Substitutions in a nanobody directed at the chi subunit of DNA polymerase III

The target is the chi subunit of DNA polymerase III: MKNATFYLLEKLPSEKRLPEQSSFSDDLQPHEWMACQLAADQWRAGKRVLIACESQQQAEKLDEALWQREPSQFVPHNLAGEGPRYGAPVELCWPQKRSNAPRDVLVTLLPHFADFATAFHEVIDFVPIDENLKQLARERYKSYRSVGFNLTMATPPIY

The starting nanobody, numbered sequentially rather than by an antibody scheme, is: QVQLQESGGGLVQAGGSLRLSCAASGSTSGIDEWGWYRQAPGKQREFVAISYGERTKYAGSVKGRFTISRDNAKNTVYLQMNSLEPEDTAVYYCNVLINRKDYWGQGTQVTVSA

This is the structural model for those sequences.
Amino acid sequence: MKNATFYLLEKLPSEKRLPEQSSFSDDLQPHEWMACQLAADQWRAGKRVLIACESQQQAEKLDEALWQREPSQFVPHNLAGEGPRYGAPVELCWPQKRSNAPRDVLVTLLPHFADFATAFHEVIDFVPIDENLKQLARERYKSYRSVGFNLTMATPPIY
Amino acid sequence: QVQLQESGGGLVQAGGSLRLSCAASGSTSGIDEWGWYRQAPGKQREFVAISYGERTKYAGSVKGRFTISRDNAKNTVYLQMNSLEPEDTAVYYCNVLINRKDYWGQGTQVTVSA
């Protein structure tokens, strides 16, 4: 059974919905911050994670954000094309670069459905607050359904 | 499993230097992160330095004075401690993260006299 979970960003506490969530003053968007938290949760649950970013710049921003977490919250991670053989447990990719190593969970930050999502049994996606981005999320939802994913809407965990 | 052996601790005067070493043996493939932590009497164990890939991170209290480095051929991590202060007195622990689990050495005492 393939599962796709959409986290409702409007359910984040108001302080978590602001762009600045990082100790090094980088502005993380709410879905970017949530992707880092969920990737860490999945890794702690024994899963290997791919975070699909829109661009190399976004991947580099999240790579740094994962690095800057408190030591007790460290998550082994690398940019696609870097890291050890078979990659770190969390990998950040972008359209031009993705490793082929198998992974358990896809966390997607992409605006449109990615064909490679069908290789994953678990996909994490987001419902943004912005109305235009919500429409794109509805199109992704339809795409997951059409390729056989079981779909769930979820409230973000409390961190 | 992995075994960690620390060495290099001792007594030193304020302003002095020490170099700690931690050799890993056993199942050393899959080490994600190397770390140094310390625990002073009556205090909680605190972070000192972390090495991950090409990156290093330091506690604010030691930044600029301490340097973590690795020799991957020897499966060994080092902590070069310069400009030592009495407040650096603690048991220093080597740490590795493998497959979501932390492994610790037995610790080495560092004592900095005024």

All structures and outcomes described here are computed predictions, untested by experiment.

The first variant, E33Y+R100F, scores far below the starting design. Originally, the binder's Glu33 in CDR1 rests against target Phe74, and its Arg100 in CDR3 lies along target Trp43, Arg44 and Gly46. With both flexible, charged side chains replaced by aromatic rings, no reliable complex is predicted, and neither substitution can be singled out.

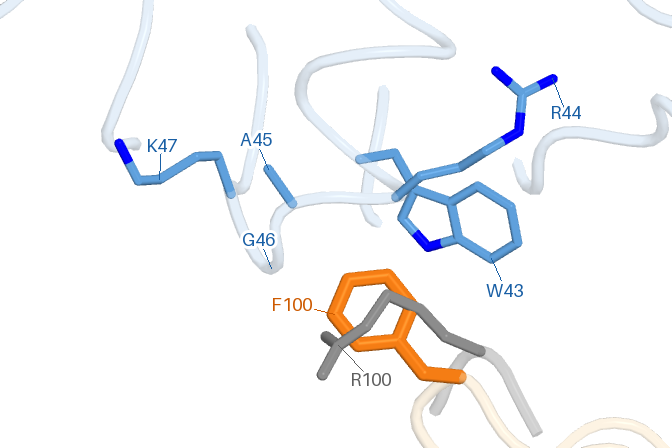
R100F overlaid on the earlier pose near target Trp43, Arg44 and Gly46, with the old side chain gray, the new one orange and target residues blue. In every panel, a dashed line is a polar contact in that particular model; the text follows the consensus of the predictions, so the two can differ.

I50V+R100L also scores far below the start. Valine shortens the CDR2 side chain that touches target Trp67 and Pro71, while leucine removes the polar end of binder residue 100. The nanobody's placement becomes too uncertain to show which matters more.

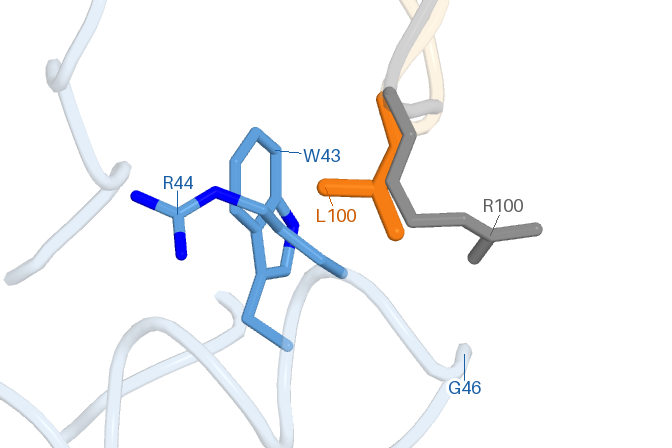
R100L superimposed on the earlier pose, beside target Trp43, Arg44 and Gly46.

On its own, I50L scores below the start. The binder's Ile50 reaches both Trp67 and Pro71 of the target, whereas Leu50 keeps only Trp67. The two side chains are equal in size, so the shifted branch point probably accounts for the loss.

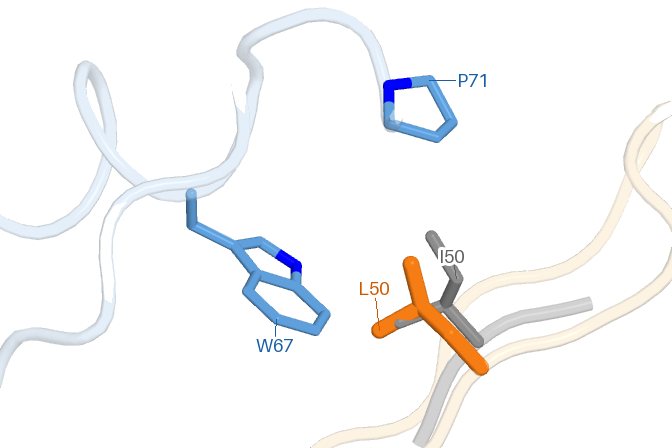
I50L with target Trp67 and Pro71.

With I50P+Y52N, the design falls far below the start. The binder's Tyr52 in CDR2 contacts target Trp67, Phe74, Pro76 and His77, and hydrogen-bonds to the His77 backbone. Asparagine offers less surface and proline may distort the binder's strand, but there is no dependable pose to confirm either idea.

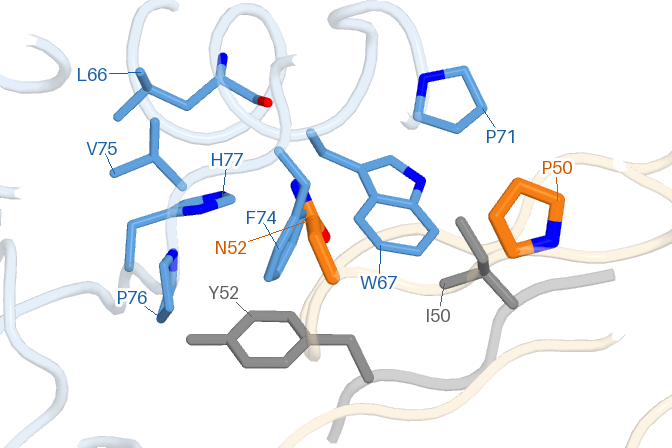
I50P+Y52N laid onto the earlier pose, among target Trp67, Pro71, Phe74, Pro76 and His77.

E33K+I50L scores far above the start and becomes the current lead. Since I50L alone is unfavorable, the gain can be assigned to E33K. The binder's Lys33 touches target Phe74 as glutamate did, and its Leu50 again meets only target Trp67, so the contacts do not explain the gain. The charge reversal may suit a target site that includes Asp63, Glu64 and Glu70, although no new salt bridge appears.

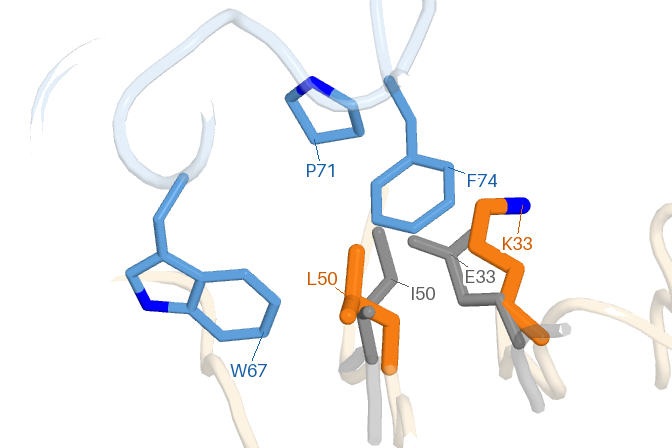
E33K+I50L beside target Trp67, Pro71 and Phe74.

D32N+L50S scores far below the current lead. In CDR1, Asn32 keeps the contact that aspartate made with target Pro76, but the binder's Ser50 only grazes target Trp67. Loss of leucine's hydrophobic surface against the indole ring is the likelier cause, though the substitutions are not separated.

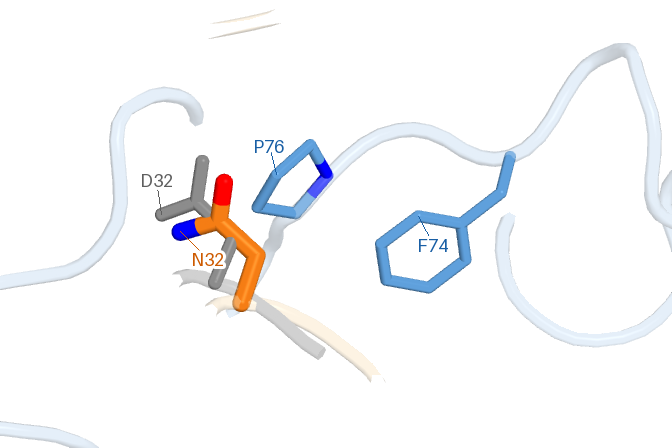
D32N near target Phe74 and Pro76.

The single substitution R100Q scores above the current lead and is carried forward. The binder's Gln100 gives up arginine's contact with target Gly46, stays against Trp43 and Arg44, and adds a hydrogen bond to the Trp43 backbone. A neutral amide plausibly helps both through this bond and by removing a positive charge beside target Arg44.

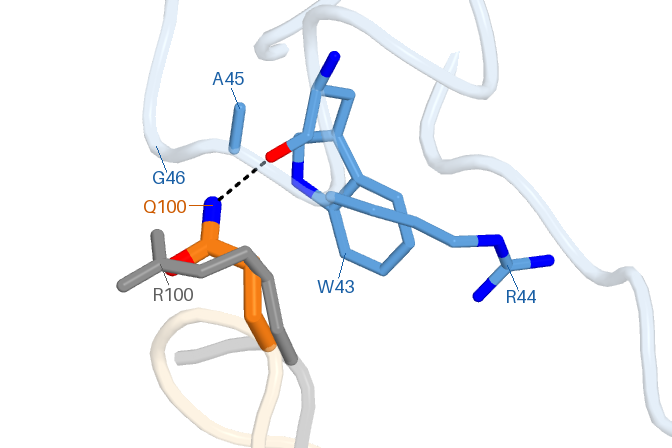
R100Q with target Trp43, Arg44, Ala45 and Gly46.

L50F+K57D comes out far below the current lead. The binder's Lys57 in CDR2 lies against target Trp67 and hydrogen-bonds to the backbone of Trp67 and Arg69. Aspartate is shorter and cannot donate such bonds, while phenylalanine adds bulk beside the same tryptophan. No clear binding arrangement emerges.

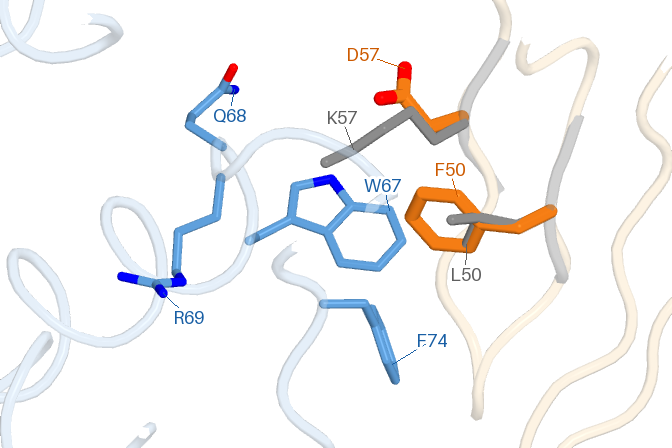
L50F+K57D overlaid on the earlier pose, near target Trp67, Gln68, Arg69 and Phe74.

The pair Y52F+R55T likewise scores far below the current lead. Phenylalanine lacks the hydroxyl of the binder's Tyr52. Threonine replaces Arg55 in CDR2, which forms a salt bridge with target Asp63, leans on Trp67 and hydrogen-bonds to His77. A short, neutral residue is unlikely to do the same work, although the new contacts cannot be assigned reliably.

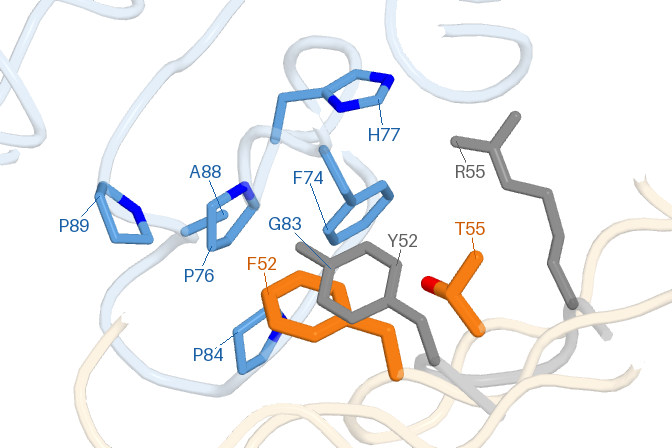
Y52F+R55T near target Phe74, Pro76, His77 and Pro89.

K33S+Y52W puts the design far below the current lead. The binder's Trp52 keeps tyrosine's contacts, including the backbone hydrogen bond, and extends to target Pro84 and Ala88. Its Leu50 also gains target Phe74, which its Ser33 now scarcely reaches. Losing the lysine may outweigh the added packing, or the larger ring may carry a cost of its own.

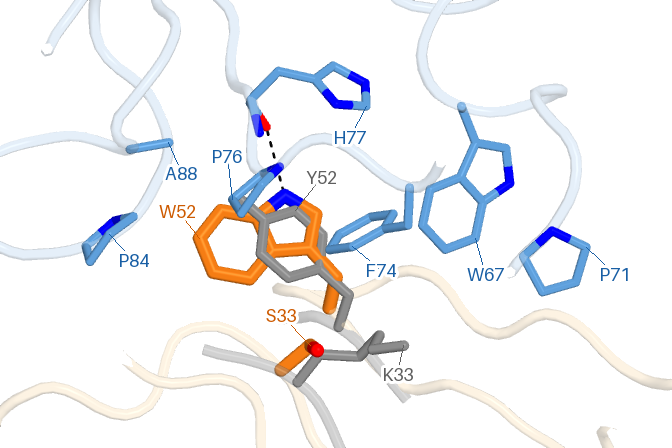
K33S+Y52W among target Trp67, Phe74, His77, Pro84 and Ala88.

For Y52K+T56I, the score is far below that of the current lead. Lysine brings a charge to the largely nonpolar target patch that tyrosine covered. Isoleucine replaces Thr56, a CDR2 residue that only brushes target Trp67. Without a trustworthy pose, their effects remain unresolved.

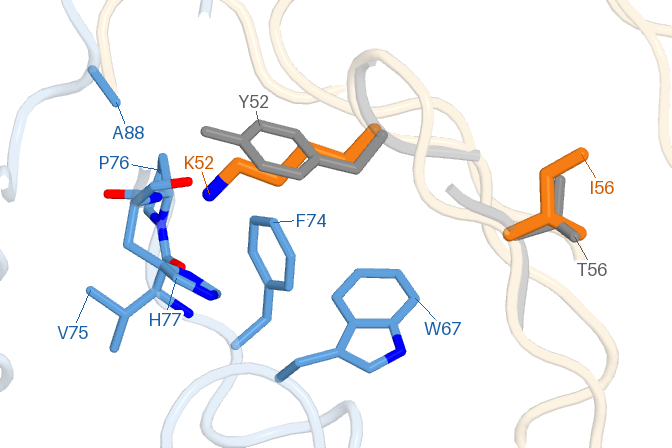
Y52K+T56I superimposed on the earlier pose, beside target Trp67, Phe74, Pro76 and His77.

Y52M+K57D scores far below the current lead as well. Methionine is hydrophobic, but neither it nor aspartate can donate the hydrogen bonds that the binder's Tyr52 and Lys57 offer the target backbone. That may be why the nanobody finds no well-defined position.

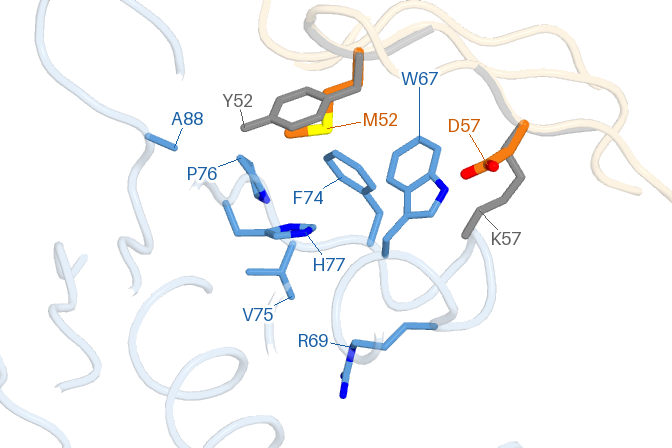
Y52M+K57D laid onto the earlier pose, near target Trp67, Arg69, Phe74 and His77.

D32E+L50F scores about level with the current lead and is not kept. The binder's Glu32 preserves both the negative charge and the contact with target Pro76. Its Phe50 spreads from target Trp67 to Pro71 and Phe74. A ring evidently fits here, which points to K57D as the likelier liability in L50F+K57D.

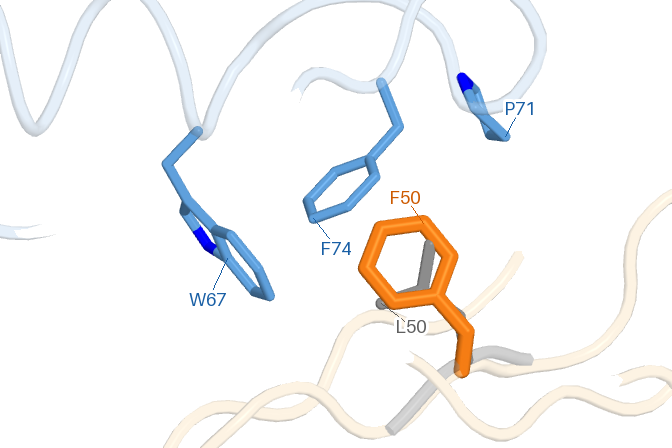
L50F with target Trp67, Pro71 and Phe74.

Y52A+T56G scores above the current lead and replaces it. The binder's Ala52 still touches target Trp67 and Phe74, but loses Pro76 and His77, including the hydrogen bond. Its Gly56, like threonine, hardly meets target Trp67. Elsewhere, binder Asp32 gains target Pro89 and binder Leu50 gains target Phe74. A smaller side chain and a more flexible loop may let the surfaces settle differently, but the credit belongs to the pair.

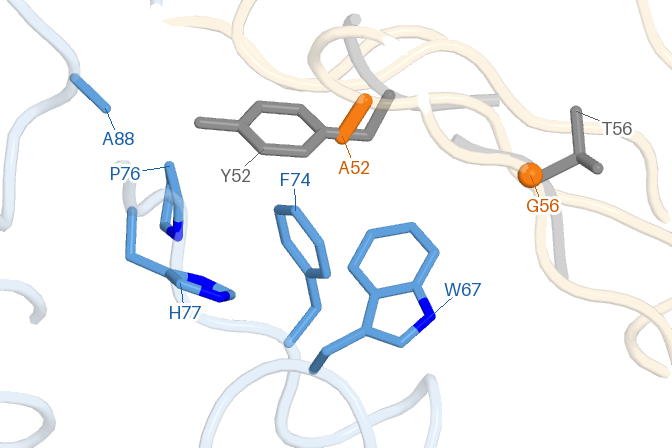
Y52A+T56G beside target Trp67, Phe74, Pro76 and His77.

With K33P+L50Y, the score drops far below that of the current lead. Proline removes the lysine next to target Phe74 and constrains the backbone, while tyrosine brings bulk and a hydroxyl to where leucine meets target Trp67 and Phe74. The predicted complex is too uncertain to distinguish these effects.

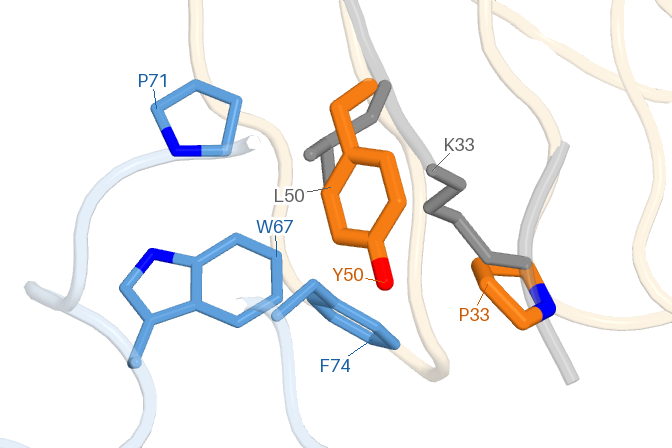
K33P+L50Y overlaid on the earlier pose, with target Trp67, Pro71 and Phe74.

R55Y+L97F also lands far below the current lead. Tyrosine cannot reproduce arginine's salt bridge to target Asp63. In CDR3, Leu97 sits against target Trp43 and Phe74, where a phenyl ring might be crowded. Either could contribute, and no convincing pose is available to decide.

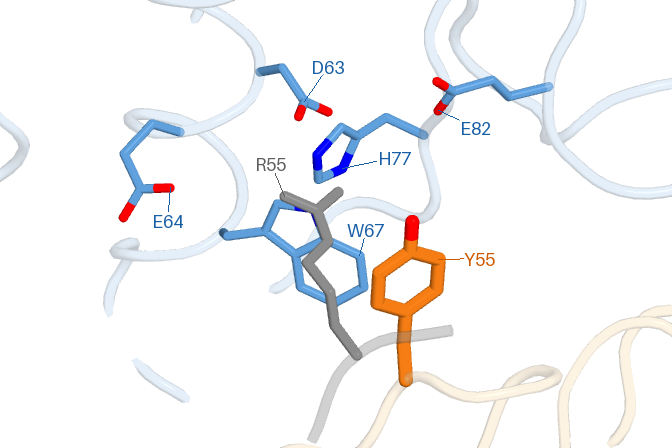
R55Y near target Asp63, Glu64, Trp67 and His77.

K33M alone scores far below the current lead. The binder's Met33 still touches target Phe74, but the surrounding interface shifts. Binder Lys57 gains target Pro71 and Phe74, while binder Leu50 loses target Trp67 and binder Leu97 loses target Phe74. Methionine resembles lysine in shape, which suggests that the charged amino group helps position the nanobody.

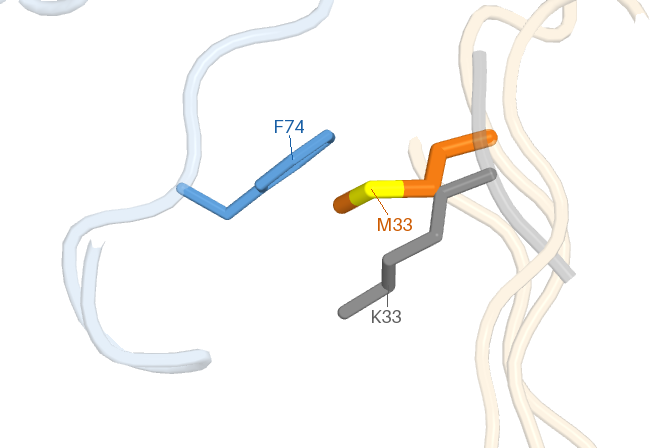
K33M beside target Phe74.

K57D+L97F scores far below the current lead. It removes the lysine that bonds to the backbone of target Trp67 and Arg69, and enlarges the side chain facing target Trp43 and Phe74. As in the other variants containing K57D, the nanobody cannot be placed with confidence.

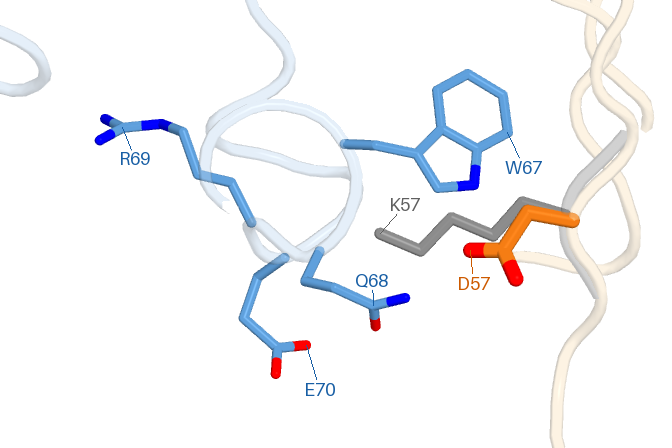
K57D superimposed on the earlier pose, near target Trp67, Gln68, Arg69 and Glu70.

The best design overall carries E33K+I50L+Y52A+T56G+R100Q, scores far above the start and has a confidently predicted interface. Its sequence is: QVQLQESGGGLVQAGGSLRLSCAASGSTSGIDKWGWYRQAPGKQREFVALSAGERGKYAGSVKGRFTISRDNAKNTVYLQMNSLEPEDTAVYYCNVLINQKDYWGQGTQVTVSA

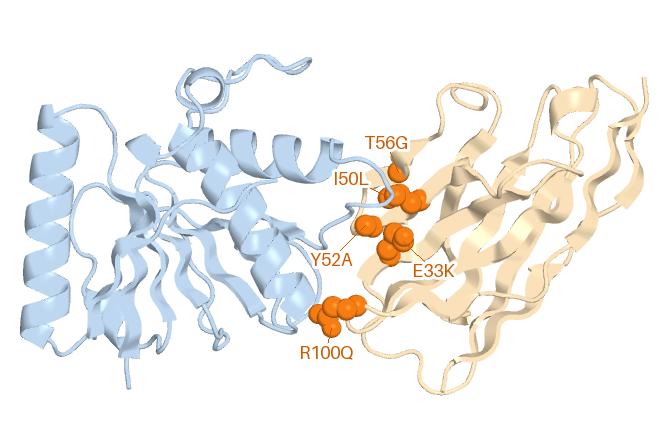
The final complex, with the target pale blue, the binder pale orange and side chains that differ from the start shown as orange spheres.

The predictions favor a binder that covers the target's Trp43, Trp67, Pro71 and Phe74 with nonpolar side chains, here framework Phe47 together with Leu50, Ala52 and Leu97. Binder position 50 also accommodates isoleucine or phenylalanine, and alanine at 52 is favored in combination with glycine at 56. Around this core, the clearest preferences are for lysine at binder position 33 and glutamine at 100, the latter bonding to the backbone of target Trp43. The binder also retains Asp32 against target Pro76 and Pro89, Arg55 paired with target Asp63, and Lys57 donating hydrogen bonds to the backbone of target Trp67 and Arg69.

The predictions disfavor glutamate or methionine at binder position 33. Less certainly, because the evidence comes from paired substitutions, they argue against replacing the binder's Arg55, and against aspartate at 57, phenylalanine at 97, serine at 50, proline at 33 or 50, and hydrophobic residues at 100.